# A minibinder for ssDNA-binding protein

Target, ssDNA-binding protein (possibly one domain of it): MAGETFLTIIGKVHDEPQLKFTPSGSAVTRFTVVSNPRKFNREKNEWENKPGKFWECRAWNQGKMLLAENVANHLKKGDNVILYAELETQAWEDEDGKKRRSDQLRIEAIGKDFRWHQAPANDVPAATAQPDQGWGGQNDQWGNQANNQGGWG

Starting binder: GEEEEERRLMAEAERLYERIERLEAEGVPPEEFLPELKELWRLIMTVIARLEDRGEMSEEELAKKRRYFWKLDGVEALMAEAERRRRR

Computed backbone of the complex, before any changes:
């Protein structure tokens, strides 16, 4: 591998993973992972979260490796995960000529992080809003539920 | 403002998406509309970037970004297919 960047991320699944089959027939599951490092604040003598980083992640099926399907079937919003991924950087110019960059993670391997797992009724913040509403994986139509009018989702 | 610009960019993207859908339905190979795919990709990515420029996003804004990425994944898959066909 020449020049690729690989990262290990420990974090929490922020949104329910969604499986999609693209027009070309490829299976992909997209989800966001938030990593919130904790830092001991010596002035307050307590742990506090640093600002979270949101990672846009994709997992692809590849031949007989059914990673996209496995992620969609076995990870849920709120799960703690450890992942190994390739950092994919895209660059383009917007309409104003401004140089833009975007980083996304292509998942190589991902697993549940059991360090904080507890039996039912644990104090982990509850997952809210079930993701099977208006952004489900079966809709490949252009999102047009506009908060701001037009054909926006 | 920013909401008006977002609307303008996505209206353009929707027109291009509809054109691409028609070409697909007619059986046109994706390498023949690769420039349109690239432009659609750029428009959607720009909308996402402008949303992120606003700073910390609400849950509604995060859901919107997810819907944009959802569409982008399909576009990128077609772009990859088009690139493979062009090299053959």
């Amino acid at each position: 591998m020449a020049g690729e960047t690989f990262l290990t991320i420990i974090g929490k699944v922020h949104d329910e993973p969604q499986l999609k089959f693209t027009p070309s027939g490829s299976a992909v599951t997209r989800f966001t992972v938030v990593s919130n490092p904790r830092k001991f604040n010596r002035e307050k003598n307590e742990w506090e979260n640093k600002p979270g980083k949101f990672w846009e992640c994709r997992a692809w099926n590849q031949g007989k490796m059914l990673l996209a399907e496995n992620v969609a079937n076995h990870l849920k919003k709120g799960d703690n995960v450890i992942l190994y991924a390739e950092l994919e950087t895209q660059a383009w110019e917007d309409e104003d000529g401004k140089k833009r960059r975007s980083d996304q993670l292509r998942i190589e391997a991902i697993g549940k992080d059991f360090r904080w797992h507890q039996a039912p009724a644990n104090d982990v913040p509850a997952a809210t809003a079930q993701p099977d509403q208006g952004w489900g994986g079966q809709n490949d139509q252009w999102g047009n539920q506009a908060n701001n009018q037009g054909g926006w989702g | 403002g920013e909401e008006e610009e977002e609307r303008r960019l996505m209206a353009e993207a929707e027109r291009l998406y509809e054109r691409i859908e028609r070409l697909e339905a007619e059986g046109v190979p994706p390498e023949e509309f690769l420039p349109e795919l690239k432009e659609l990709w750029r428009l959607i990515m720009t909308v996402i970037a402008r949303l992120e420029d606003r700073g910390e996003m609400s849950e509604e804004e995060l859901a919107k970004k997810r819907r944009y990425f959802w569409k982008l994944d399909g576009v990128e898959a077609l772009m990859a297919e088009a690139e493979r066909r062009r090299r053959r």

All structures and binding outcomes here are computed, and none has been measured.

## Helices 2 and 3 along the target's strands

In silico, E6V/Y17M/T46F/K71H should lower affinity sharply. No reliable pose emerges. Of these binder residues, only T46 has steady contacts, hydrogen-bonding to target W92 and packing against target D94. Phenylalanine is bulkier and cannot make that bond, so T46F is a plausible but unproven cause.

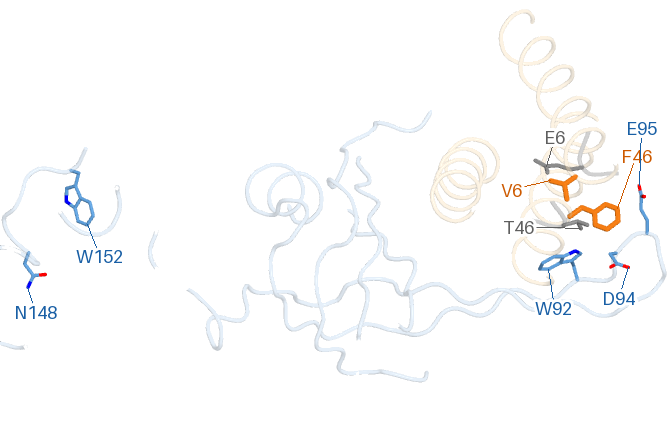
T46F and E6V with target W92, D94 and E95; in close-ups, old side chains are gray, new ones orange and target residues blue. Only one of the repeated predictions is pictured each time, with dashes for its possible hydrogen bonds; the text counts only contacts that most of the models share.

For predicted binding, R67M/F69L is neutral. Position 67 on helix 3 has no steady partner either way. F69 lies against target R30, E56 and Q104, while the smaller leucine keeps only R30, suggesting that the ring's full reach is dispensable.

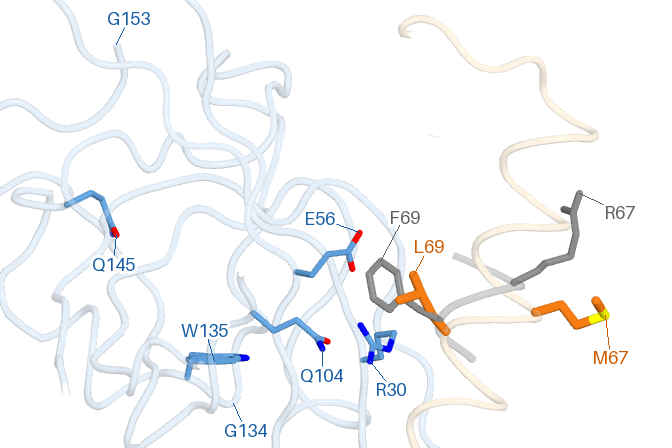
F69L and R67M with target R30, E56 and Q104.

Modelled binding falls with D53N/L78K. Uncharged asparagine gives up the salt bridge from helix 2 to target R100, while lysine keeps leucine's contact with target P23. The lost charge pair is the likelier cause, though the pose also shifts.

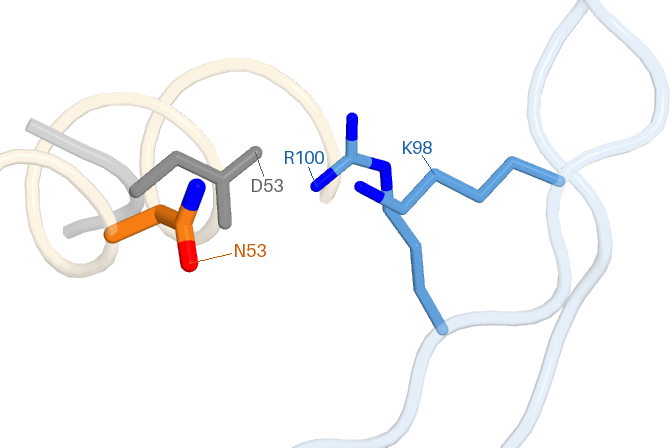
D53N with target K98 and R100.

Here is the computed call for Y17G/A49M/F69D/W70S: binding is down. Serine loses all of tryptophan's packing on target Q18, L19 and K20, and aspartate trades the ring's packing for a salt bridge to target R30. M49 keeps alanine's partners, and position 17 has none. Removing both neighboring rings probably costs more than the new charge pair returns.

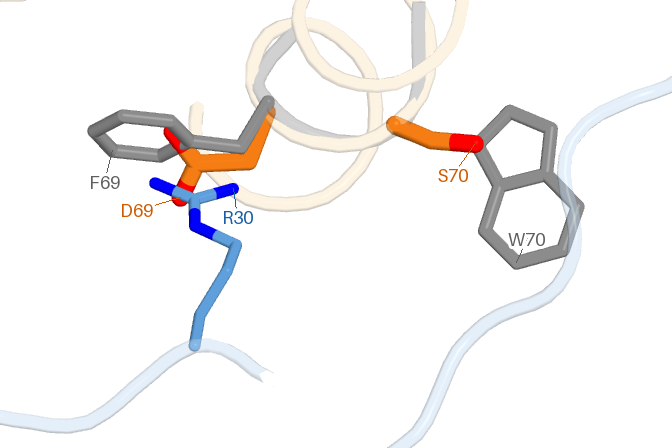
W70S and F69D with target R30, the old binder laid onto the new pose.

In silico, E3N/R42Y should weaken binding. Position 3 is off the interface. On helix 2, R42 packs on target W92, bonds to the E93 backbone and pairs with E95. Tyrosine keeps W92, meets D94 and hydrogen-bonds to E95, but binder T46 loses its hold on D94. The lost charge or the ring's bulk could be responsible.

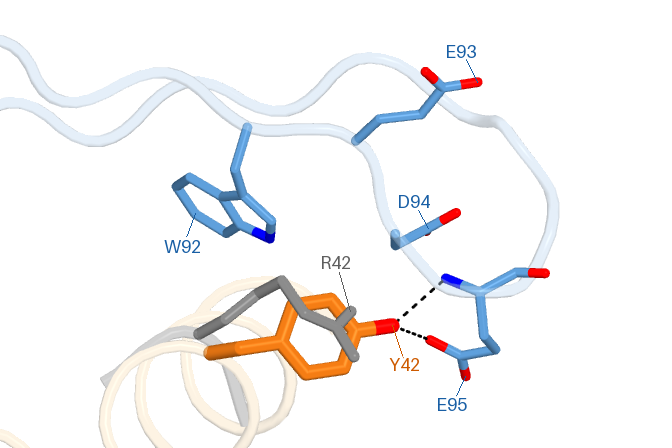
R42Y with target W92, E93, D94 and E95.

## Helix 3 against the target's R30 and R58

For predicted binding, E14D/E76K is strongly detrimental. Position 14 makes no steady contact, but E76 forms a salt bridge with target R58. Lysine puts a positive charge beside that arginine, and the pose shifts, plausibly through repulsion.

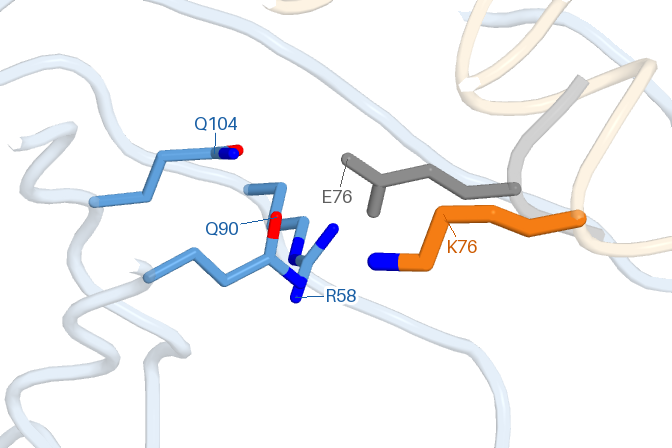
E76K with target R58, Q90 and Q104.

Modelled binding is about the same with E6K/E59R/E60A/F69Y. The first three positions have little or no contact. Tyrosine packs on target R30, E56 and Q104 just as phenylalanine does, so its hydroxyl seems to add little.

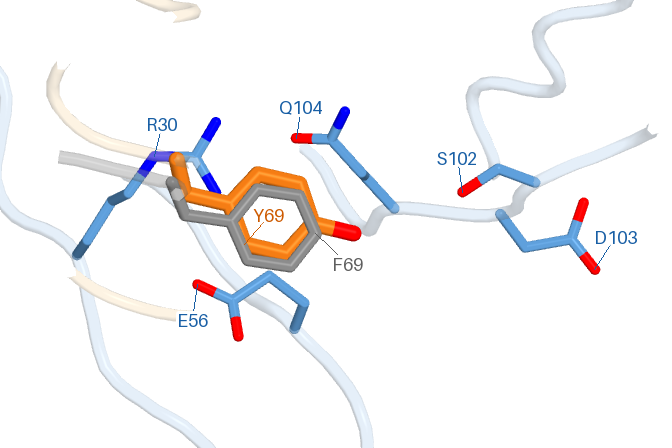
F69Y with target R30, E56 and Q104.

Here is the computed call for K64A/W70F: binding is up. Position 64 has no steady partner. Phenylalanine gives up tryptophan's contact with target L19 and its backbone bond to K20, but keeps packing on Q18 and K20 and adds V28 and R30. The pose shifts, and binder R66 also settles against target R30. The smaller ring may fit these strands more snugly. This becomes the working design.

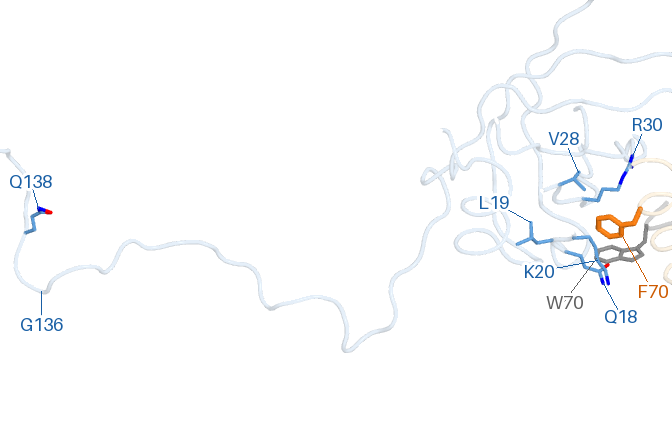
W70F with target Q18, L19, K20, V28 and R30.

In silico, E24L/T46S/D53E/F70Y should lower affinity. Serine keeps the bond to target W92 but loses threonine's packing on D94. E53 still pairs with target R100, and position 24 still only grazes target P23. Tyrosine retains phenylalanine's packing and adds hydrogen bonds to the target backbone at Q18 and R30. With so much preserved, the contacts do not clearly explain the decline.

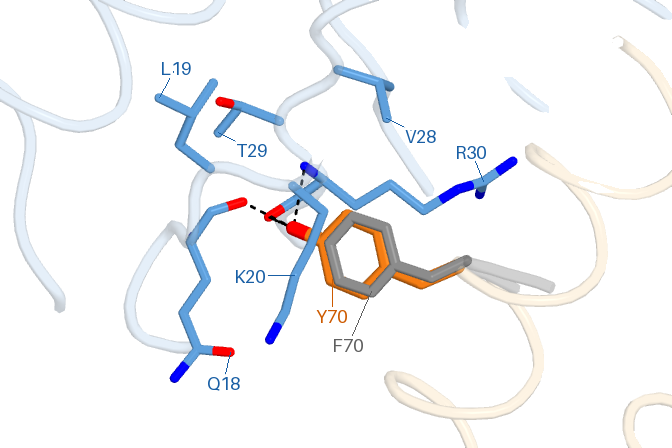
F70Y with target Q18, K20, V28 and R30.

For predicted binding, E24Y/M45V/A49Y/R66Y is very harmful. The complex has no dependable pose. In the working design, M45 and A49 flank target W92, while R66 pairs with target D15 and E56 and hydrogen-bonds to T32 and the R30 backbone. Position 24 is peripheral. Reshaping the packing around W92 or removing the arginine could each contribute.

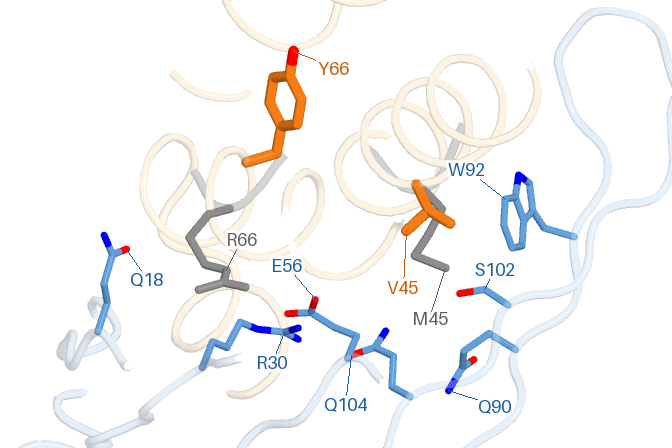
M45V and R66Y with target R30, E56, Q90 and W92, the variant laid onto the earlier pose.

Modelled binding drops with G74S/E76K. Position 74 loses only a faint touch on target T22 and P23. K76 again faces target R58, and binder D73 loses its own salt bridge to that arginine. This repeat supports the inference that R58 needs acidic neighbors.

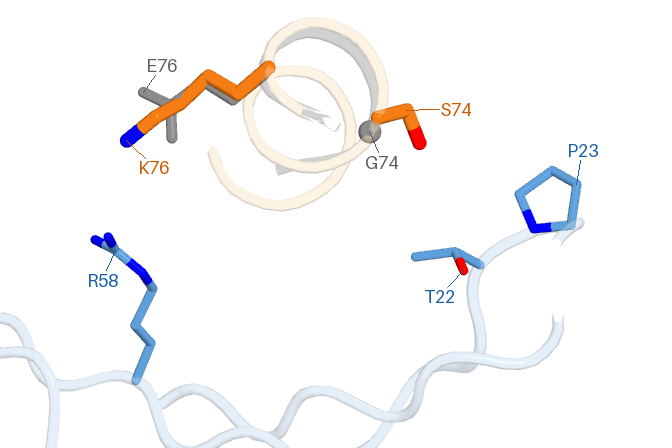
G74S and E76K with target T22, P23 and R58.

## Around the target's W60 and D96

Here is the computed call for E61D/A77V: binding is up. Position 61 stays out of contact. Late in helix 3, alanine only brushes target S24, whereas valine reaches target W60. Covering that ring with a small hydrophobic group probably explains the gain. Both edits join the working design.

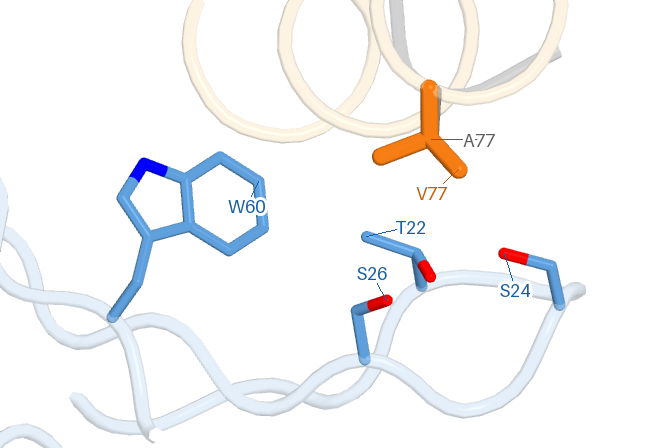
A77V with target T22, S24, S26 and W60.

In silico, R66Y/F70H/L72A/V77A should reduce affinity. Tyrosine packs on target D15, R30 and F31 but loses arginine's salt bridges and hydrogen bonds. Histidine bonds to the target Q18 backbone but no longer covers V28. A77 still touches target W60, and A72 sheds only marginal contacts. The changes at 66 and 70 are plausible causes, though neither is isolated.

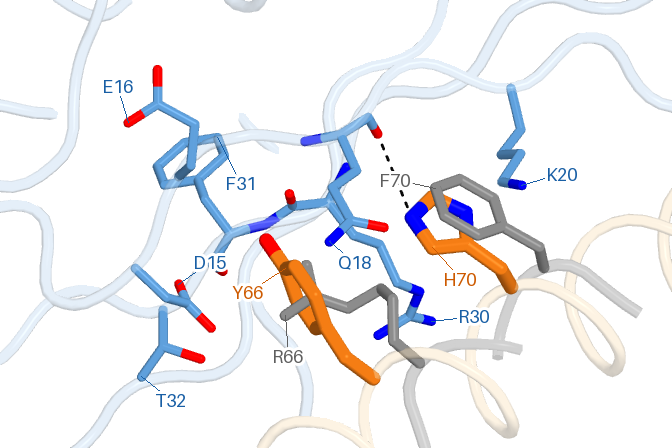
R66Y and F70H with target D15, Q18, K20, R30 and F31.

For predicted binding, E5K/E6L/R67D/L72A is beneficial. On helix 1, E5 sits near the like charge of target D96, and lysine turns that into a salt bridge. This is the likeliest source of the gain, since L6 and A72 lack steady contacts and D67 only grazes target K20. All four edits enter the working design.

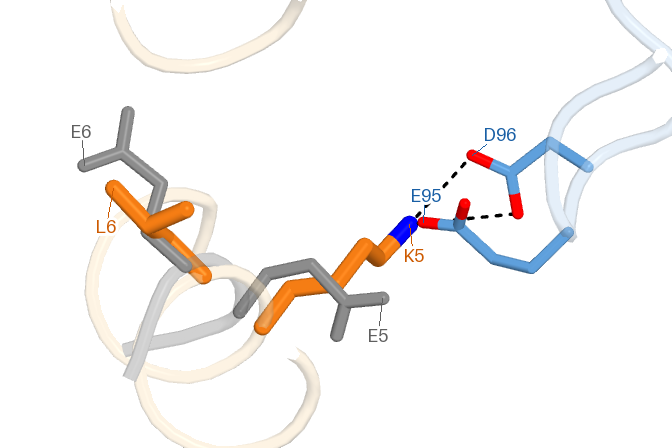
E5K and E6L with target E95 and D96.

Modelled binding falls steeply with K5Q/M45E/D67R/V77L. Glutamine loses the salt bridge to target D96, and glutamate sets a charge against target W92, where methionine offers a nonpolar surface. R67 has no steady contact. Leucine keeps target W60 and adds T22, but binder R66 loses its grip on target R30 and T32. Several losses may add up here.

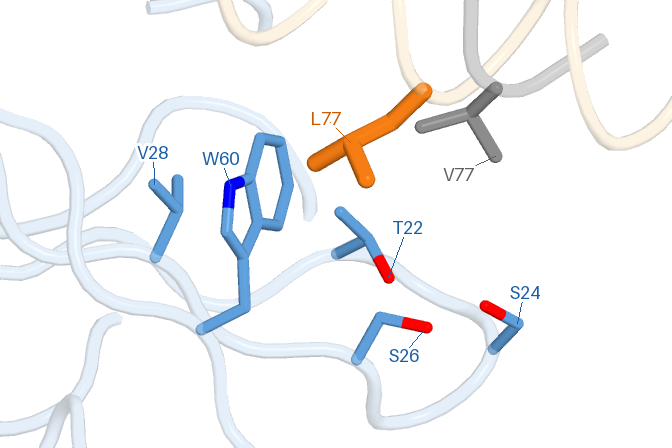
V77L with target T22, S24, V28 and W60.

## The target's R30 and W92 patches

Here is the computed call for L9I/F69M: binding is flat. Isoleucine packs on target E95 as leucine does. Methionine keeps target R30 and E56 but not Q104, again suggesting that position 69 need not be aromatic.

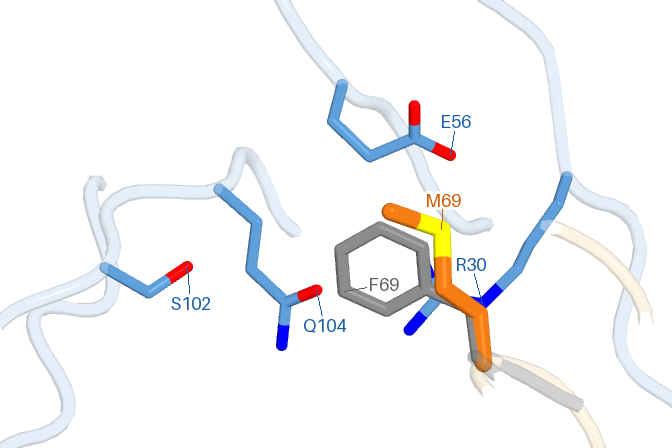
F69M with target R30, E56 and Q104.

In silico, R50H/F69Q should leave affinity about the same. R50 pairs with target E95 and D96 but lies near the like charge of target R100. Histidine drops both effects and hydrogen-bonds to E95, which binder K5 now also pairs with. Q69 packs on target R30 and bonds to E56. These exchanges may cancel out.

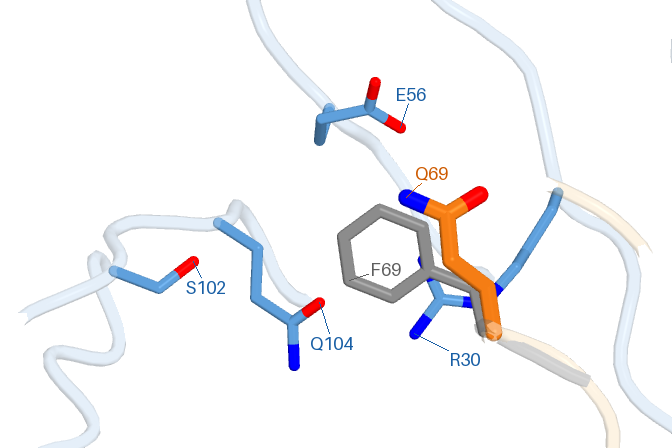
F69Q with target R30, E56 and Q104.

For predicted binding, R42M/M45Y is inconsequential. M42 keeps target W92 but loses the bond to the E93 backbone. Y45 also keeps W92, spreads onto target Q90 and S102, and hydrogen-bonds to Q104. Its wider contact may offset that loss.

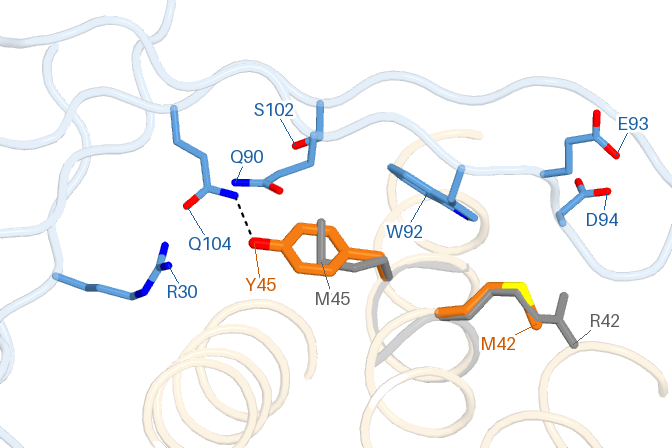
M45Y and R42M with target Q90, W92, E93, S102 and Q104.

## The whole interface

The best design carries E5K/E6L/E61D/K64A/R67D/W70F/L72A/A77V. It has a confidently modelled interface and is predicted to bind far better than the start.

Final binder: GEEEKLRRLMAEAERLYERIERLEAEGVPPEEFLPELKELWRLIMTVIARLEDRGEMSEEDLAAKRDYFFKADGVEVLMAEAERRRRR

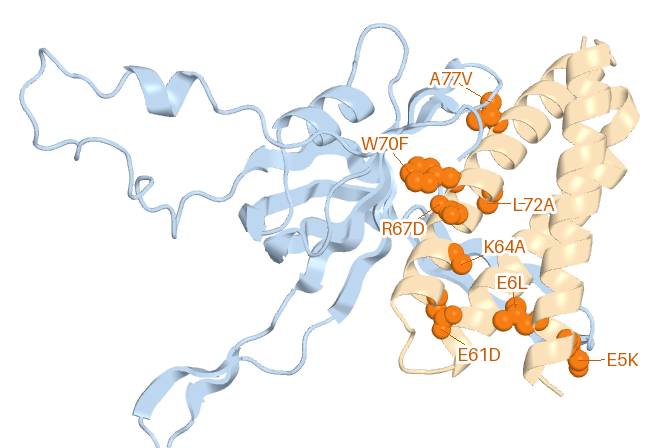
The final complex, with the target pale blue, the binder pale orange and side chains that differ from the start as orange spheres.

The predictions favor a binder that covers exposed hydrophobic surface and complements nearby charges, though every trial combines edits, so individual preferences are inferred. On helix 2, W41, R42, M45 and T46 surround target W92. Position 45 appears to suit a large uncharged side chain, and 46 a small hydroxyl-bearing one, preferably threonine. On helix 3, the favored choices are phenylalanine at 70, over target K20, V28 and R30, and valine at 77, against target W60.

For charge, they favor lysine at 5 for target D96, arginine at 66 for target D15 and E56, and acids at 53 for target R100, at 73 for target R30 and R58, and at 76 for R58. Position 69 is permissive, accepting leucine, methionine, tyrosine or glutamine, each of which still packs on target R30.

The predictions argue most clearly against a positive charge at 76. They also caution against removing the charge at 53 or 66, placing an acid at 45 or a bulky ring at 46, and stripping the rings from 69 and 70 together.